# A nanobody on the helical face of a Flavobacteriaceae thioesterase

The surface covered by the nanobody was mostly helical, with exposed tyrosines and a histidine flanked by acidic side chains and an adjoining loop. It belonged to the target, a thioesterase from unclassified Flavobacteriaceae. All structures and binding effects described here were computed rather than measured, and may be mistaken.

Target sequence: MKSYNMTTEVLPEHIDALGHVNNIQYLYWVQYAAHNHWEALIQNIDKPLGVWVVRSHSITYKQAALMGDTLTLKTHVKQSRGVLSERIVEIFNAEQKLLAVCSTQWCYINPINQKPELIPDSILDLFE

Starting nanobody: QVQLVESGGGLVQAGGSLRLSCAASGRRSMAATMAWFRQAPGKEREFVAAVDFLFITKYADSVKGRFTISRDNAKNTVFLQMNSLKPEDTAVYYCAADRYLPNMYDEEGYDYWGQGTQVTVSS

In silico complex, binder last:
């Protein structure tokens, strides 16, 4: 199964009044990683494709990120069934410590009628 | 392949306002980040503002409080509302876009560029 890595930096605007990264910011990073992985997988596909809409997030915060950290976001699609795909995003600091883990349920949507659509085999093959 | 077309430039007096727009088209025209850069005569192109698909924005210090960037994800279109314009804002304004999330300030992170639209602010 294919995985994707990206890096990002913890900036002052990410820090809350207690000096820790805002918990909502982790979900932005989760969605950035998912976006970049999808774009990398489809970069050579010219055909119209469905769009992904979040059904749910389940995130566990293990250790705080610190201002100035360079984070590594690692992501893969764990499984897909019908119209749904489960994506895992893991967030690490520069010392390779796991800071957070998120499982996201993504729904494949037909952009014309905006209804859930079965994930085509050609798309499932991209995740392998 | 993404094509960017800017519009809305022109001549305006100092203190006035302009609204720029930039539409992205192509087979897959979804952009992770859309941005505006500008280049005054004899100067290097500089960052103005950017917005990502989750609506996170960044602004150059010189335009904060005066310019507002926004986007319409369904139309893959970015806008720049420019208020309280100064003669120093005179430049060619370029729309830029990328499929991946770049460092928003760094022009090297953008793969696609428009041809630019002239903004002229008279004293």
């Amino acid at each position: 199964m294919k995985s994707y890595n990206m890096t990002t930096e913890v900036l002052p605007e990410h820090i809350d009044a207690l000096g820790h990264v805002n918990n909502i910011q982790y979900l932005y990073w989760v969605q950035y990683a998912a976006h970049n992985h999808w774009e990398a997988l489809i970069q050579n596909i010219d055909k119209p494709l469905g769009v992904w809409v979040v059904r749910s997030h389940s995130i566990t915060y293990k250790q705080a990120a610190l201002m100035g950290d360079t984070l590594t976001l690692k992501t893969h699609v764990k499984q897909s069934r019908g119209v749904l795909s489960e994506r895992i995003v893991e967030i690490f600091n520069a010392e390779q410590k796991l800071l957070a883990v998120c499982s996201t349920q993504w729904c494949y949507i037909n952009p014309i009628n905006q209804k859930p659509e079965l994930i085509p085999d050609s798309i499932l093959d991209l995740f392998e | 392949q993404v094509q960017l077309v800017e519009s809305g430039g022109g001549l305006v007096q100092a203190g006035g306002s302009l609204r720029l727009s930039c539409a992205a088209s192509g087979r897959r025209s979804m952009a992770a980040t859309m941005a505006w850069f500008r280049q005054a005569p004899g100067k290097e192109r500089e960052f103005v503002a950017a917005v990502d698909f989750l609506f996170i924005t960044k602004y150059a210090d010189s335009v904060k409080g005066r310019f507002t960037i926004s986007r319409d994800n369904a139309k893959n279109t970015v806008f720049l509302q420019m208020n309280s314009l100064k003669p120093e804002d005179t430049a060619v304004y370029y729309c830029a876009a990328d499929r991946y999330l770049p460092n928003m300030y760094d022009e090297e992170g953008y793969d696609y560029w428009g041809q630019g639209t002239q903004v002229t602010v008279s004293s």

Residues are numbered sequentially along each chain, not by an antibody scheme. A script chose the mutations and applied them to the best design so far, called the baseline.

## The CDR contacts along the helix and its adjoining loop

The first design carried p.Ala32Ile in CDR1, where alanine rested against target His35. The predicted verdict was a large loss. No reliable pose emerged, so new contacts could not be assigned, but a branched side chain probably needed more room than the helix allowed.

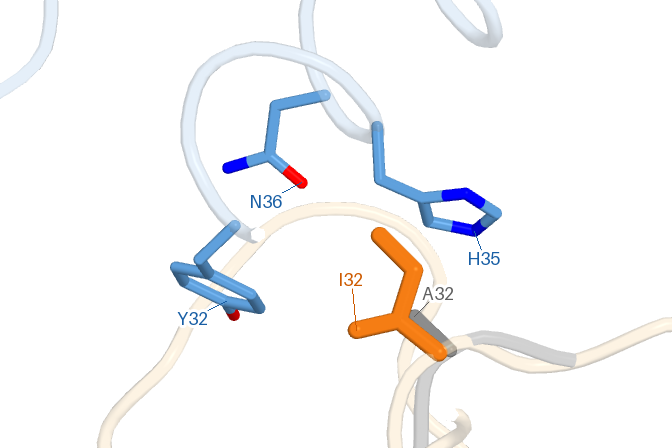
Binder p.Ala32Ile near target Tyr32, His35 and Asn36, with the old side chain gray, the new one orange and target residues blue. In every panel, a dashed line is a polar contact in that particular model; the text goes by what most predictions agree on, which may be fewer bonds.

In CDR2, p.Leu54Glu replaced a leucine nestled against target Tyr28, Gln31 and Tyr32. The variant was predicted to lose much of its affinity. Its placement was uncertain, plausibly because burying a carboxylate against aromatic rings is costly.

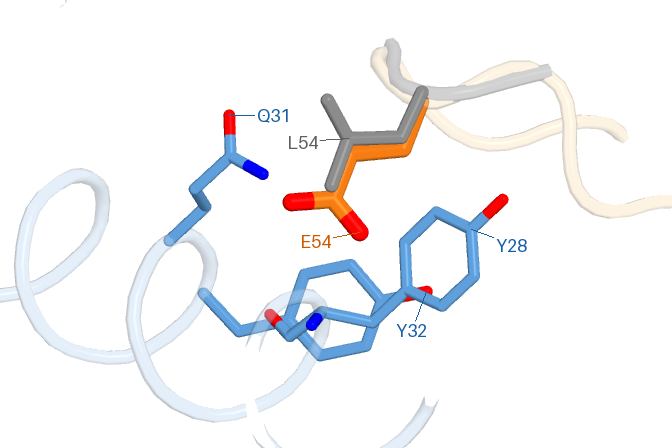
Binder p.Leu54Glu, overlaid on the baseline pose, with target Tyr28, Gln31 and Tyr32.

The next design combined p.Arg28Ile and p.Asp52Glu. Binder Arg28 had formed a salt bridge with target Glu39, touched Ile42 and hydrogen-bonded to the backbone of Ile42 and Ile45. Binder Asp52 had lain against target Tyr32 and hydrogen-bonded to it. Relative to the baseline, the pair made a far poorer predicted binder. No dependable complex resulted, and either the missing guanidinium or the longer acid could have been responsible.

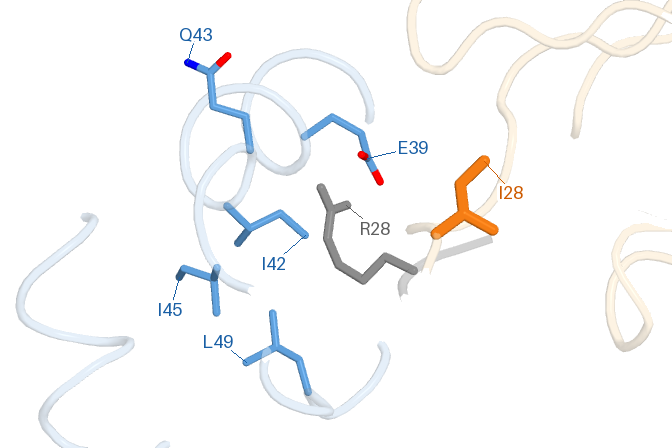
Binder p.Arg28Ile, overlaid on the baseline pose, with target Glu39, Ile42 and Ile45.

CDR3 was modified through p.Tyr100Gly, removing a tyrosine that covered target Asn36, Glu39 and Ala40 and hydrogen-bonded to the backbone of Glu39 and Ala40. Computed affinity fell steeply. The pose was unresolved, as might follow from losing a broad ring and loosening the loop.

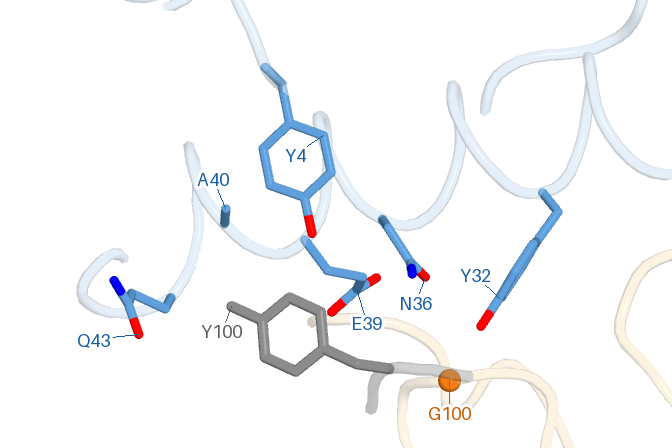
Binder p.Tyr100Gly with target Asn36, Glu39 and Ala40.

With p.Arg28Val, the binder arginine that reached target Glu39, Ile42 and Ile45 was the only residue changed. Taken on its own, the mutation appeared to disfavor predicted binding strongly. The nanobody found no clear position, presumably because valine offered neither reach nor side-chain hydrogen bonds.

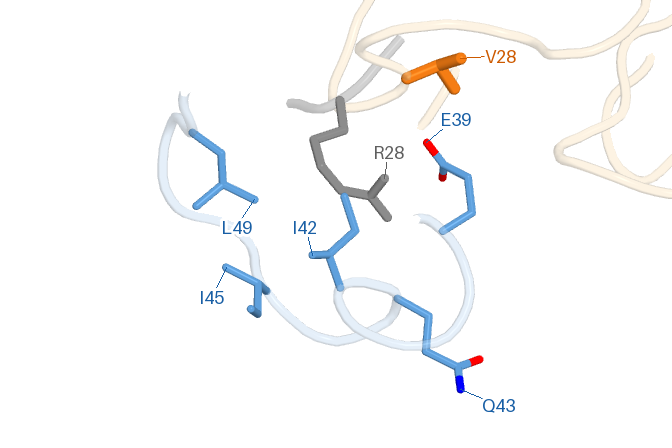
Binder p.Arg28Val, overlaid on the baseline pose, with target Glu39, Ile42 and Ile45.

The mutation p.Leu54Gly removed the side chain lying on target Tyr28, Gln31 and Tyr32. The computed verdict was a heavy loss, without a trustworthy pose. Since glycine added no charge, this result and the glutamate one together suggested that leucine's nonpolar bulk itself mattered.

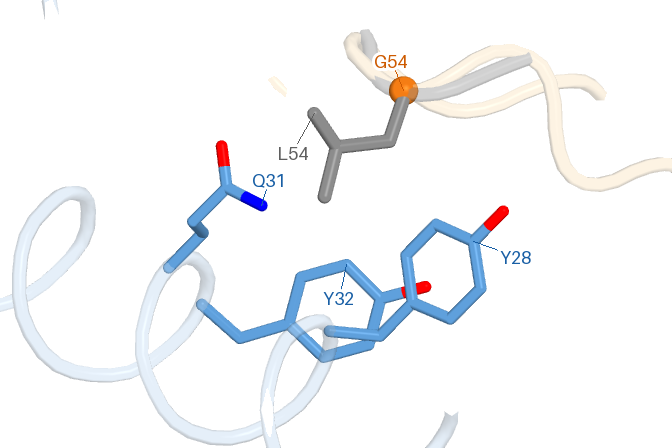
Binder p.Leu54Gly, overlaid on the baseline pose, with target Tyr28, Gln31 and Tyr32.

Together, p.Arg28Met and p.Asp52Leu replaced the binder's polar partners for target Glu39 and Tyr32, respectively. This variant lost modelled affinity by a wide margin and could not be placed reliably. Hydrophobic side chains probably could not replace the polar bonds, although the two effects were not separable.

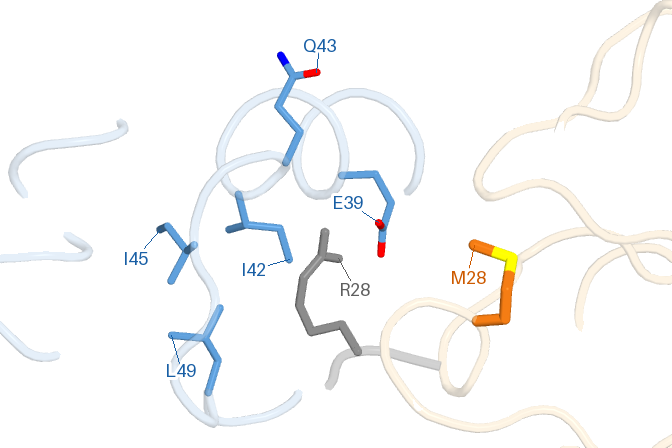
Binder p.Arg28Met, overlaid on the baseline pose, with target Glu39, Ile42 and Ile45.

## The acidic flanks and the helix between them

At one flank, p.Lys58Ile replaced a lysine that formed a salt bridge with target Glu13. Relative to the baseline, it made a poorer predicted binder, though the drop was less severe than the earlier ones. The pose was again uncertain, and the lost charge pair was the likely cause.

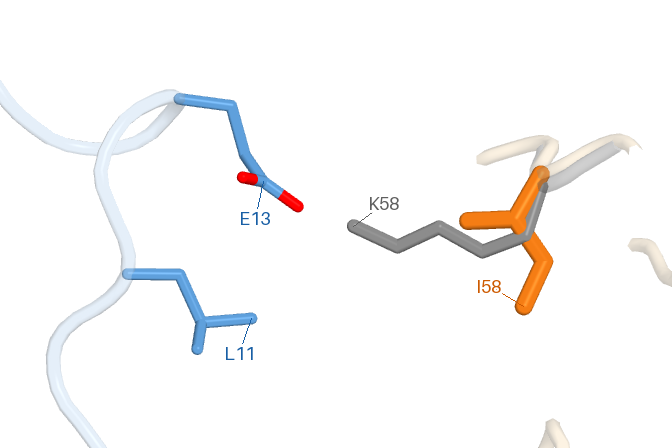
Binder p.Lys58Ile, overlaid on the baseline pose, with target Leu11 and Glu13.

The binder was next modified through p.Ala32Pro, at the alanine touching target His35. Its expected affinity fell sharply, and no convincing complex formed. Proline may have distorted CDR1 or, like isoleucine, overfilled a space suited to a methyl group.

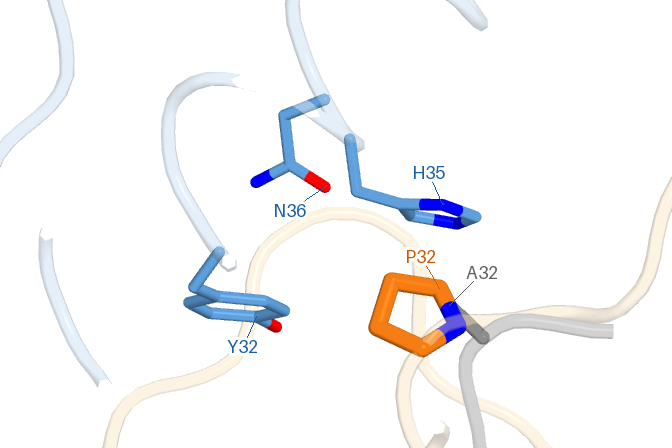
Binder p.Ala32Pro with target Tyr32, His35 and Asn36.

One design paired p.Leu54Val, shortening the residue on target Tyr28, Gln31 and Tyr32, with p.Tyr100Phe, removing the hydroxyl from the ring over target Asn36, Glu39 and Ala40. Taken together, they appeared to disfavor modelled binding strongly. No firm pose was available to show whether reduced reach, lost hydrogen bonding or both were at fault.

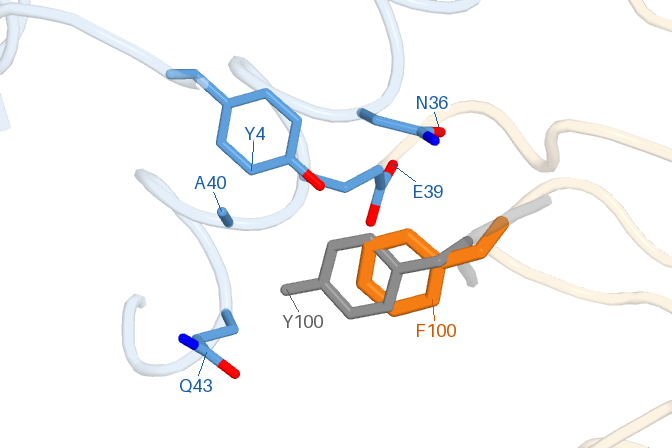
Binder p.Tyr100Phe with target Asn36, Glu39 and Ala40.

The mutation p.Arg28Thr put a short polar residue in place of the arginine spanning target Glu39, Ile42 and Ile45. The predicted verdict was a large loss, with no settled pose. Threonine, like the nonpolar replacements, probably could not supply arginine's combination of length, charge and hydrogen-bond donors. The starting nanobody remained the baseline.

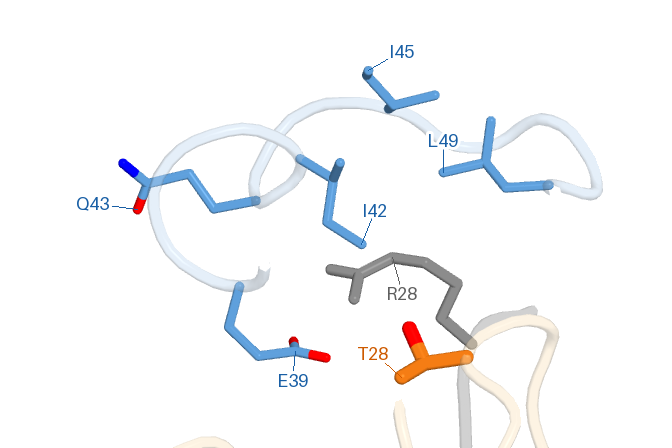
Binder p.Arg28Thr, overlaid on the baseline pose, with target Glu39, Ile42 and Ile45.

## CDR3 and the margins of the interface

In CDR3, p.Asp98Gln changed an aspartate with no lasting target contact. The variant gained predicted affinity and became the baseline. Gln98 made no lasting contact either, but neighboring binder Arg99 now leaned on target Glu39. Removing a negative charge may have resettled the loop or eased its approach to an acidic surface.

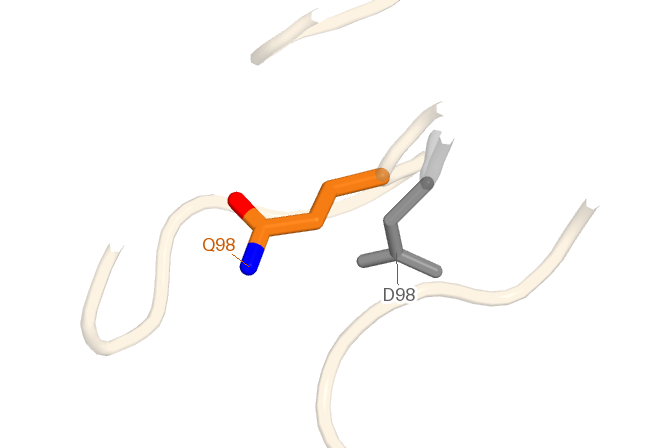
Binder p.Asp98Gln, with no target residue near enough to be drawn.

On this background, p.Tyr100Asn replaced the ring that still covered target Asn36, Glu39 and Ala40, now without its earlier hydrogen bonds. Relative to the baseline, it made a far poorer predicted binder, with no reliable placement. As with glycine, the loss of aromatic surface was a likely explanation.

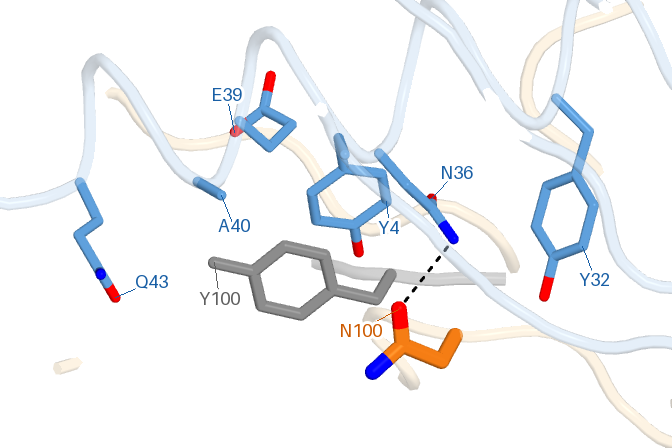
Binder p.Tyr100Asn with target Asn36, Glu39 and Ala40.

The adjacent position was modified through p.Leu101Ile. In the baseline, this leucine touched target Tyr32, and a backbone hydrogen bond linked it to target Asn36. Computed affinity rose greatly, and the mutation was kept. Isoleucine made the same contacts, so these did not explain the gain. Its branching near the backbone may have steadied the loop.

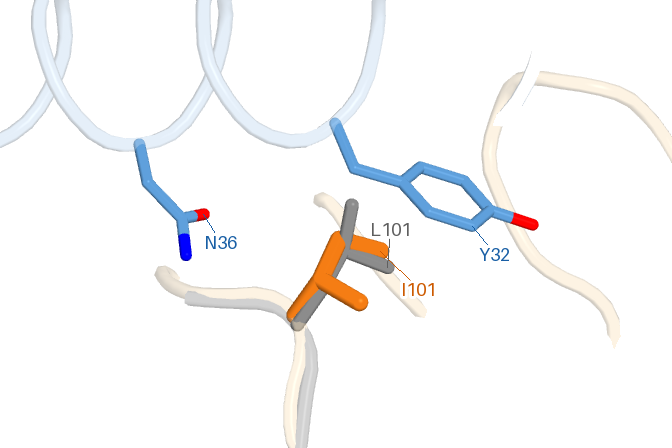
Binder p.Leu101Ile with target Tyr32 and Asn36.

The mutations p.Ala31Leu in CDR1 and p.Tyr105Leu in CDR3 changed residues that had no persistent target contact. Taken together, they appeared to favor predicted binding, and both entered the baseline. Binder Leu31 only grazed target His35, while Leu105 still had no steady partner. So faint a contact explained little, and neither mutation could be credited alone.

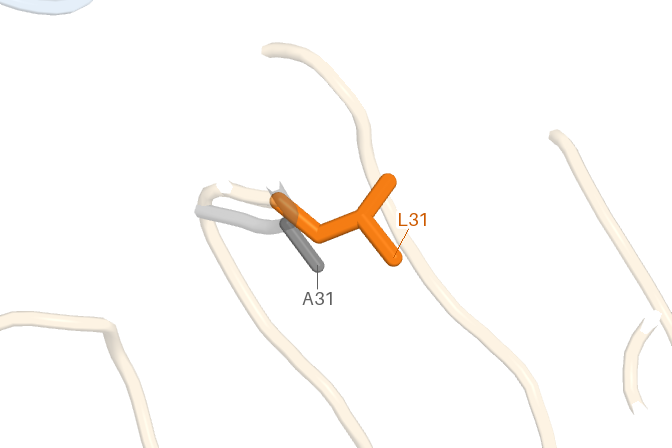
Binder p.Ala31Leu, with no target residue near enough to be drawn.

The mutation p.Asn103Phe changed another CDR3 residue without a regular target partner. The computed verdict was a large loss, and the baseline stood. With no dependable pose, contacts offered no explanation, although a bulky ring may have disturbed the loop's shape.

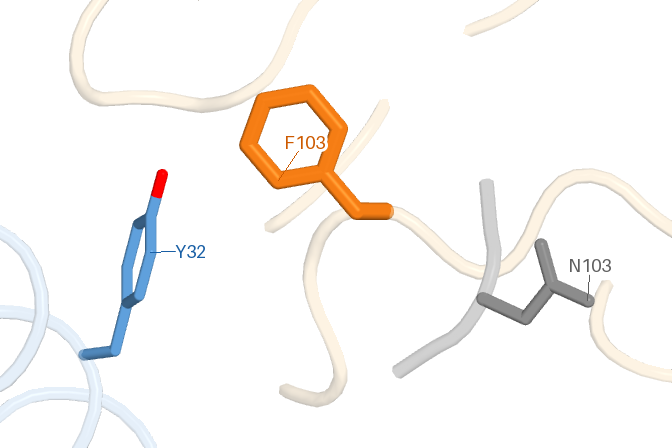
Binder p.Asn103Phe, overlaid on the baseline pose, with target Tyr32.

## The assembled interface

The best design carried p.Ala31Leu, p.Asp98Gln, p.Leu101Ile and p.Tyr105Leu. It was predicted to bind far better than the starting nanobody, and its interface was modelled with confidence.

Final nanobody: QVQLVESGGGLVQAGGSLRLSCAASGRRSMLATMAWFRQAPGKEREFVAAVDFLFITKYADSVKGRFTISRDNAKNTVFLQMNSLKPEDTAVYYCAAQRYIPNMLDEEGYDYWGQGTQVTVSS

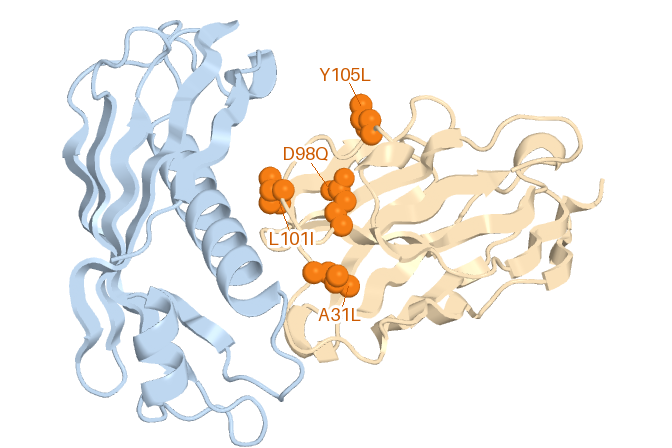
The final complex, with the target pale blue, the binder pale orange and the side chains that differ from the start as orange spheres.

The CDR1 contacts had rearranged in this complex. Binder Arg27 had moved its salt bridge from target Asp46 to Glu39, to which binder Ser29 also hydrogen-bonded. Binder Arg28 lay against target Ile45 and Asp46 and hydrogen-bonded to the backbone of Ile42, Gln43 and Ile45.

The predictions favored a binder that covered target Tyr28, Tyr32 and His35 with closely fitting nonpolar groups: a small Ala32, a full-length Leu54 and isoleucine over leucine at 101, alongside the untested Phe53 and Ile56. Further along the helix they favored binder Tyr100, and on the flanks the long, basic Arg28 and Lys58. Binder Asp52 kept its hydrogen bond to target Tyr32, but was never varied alone. The models disfavored enlarging binder position 32, shrinking 54 or 100, charging 54, removing the basic side chains at 28 or 58, and placing phenylalanine at 103. What they rewarded was keeping the main contact residues while adjusting their surroundings, with a neutral glutamine at 98, an isomer swap at 101 and the paired leucines at 31 and 105.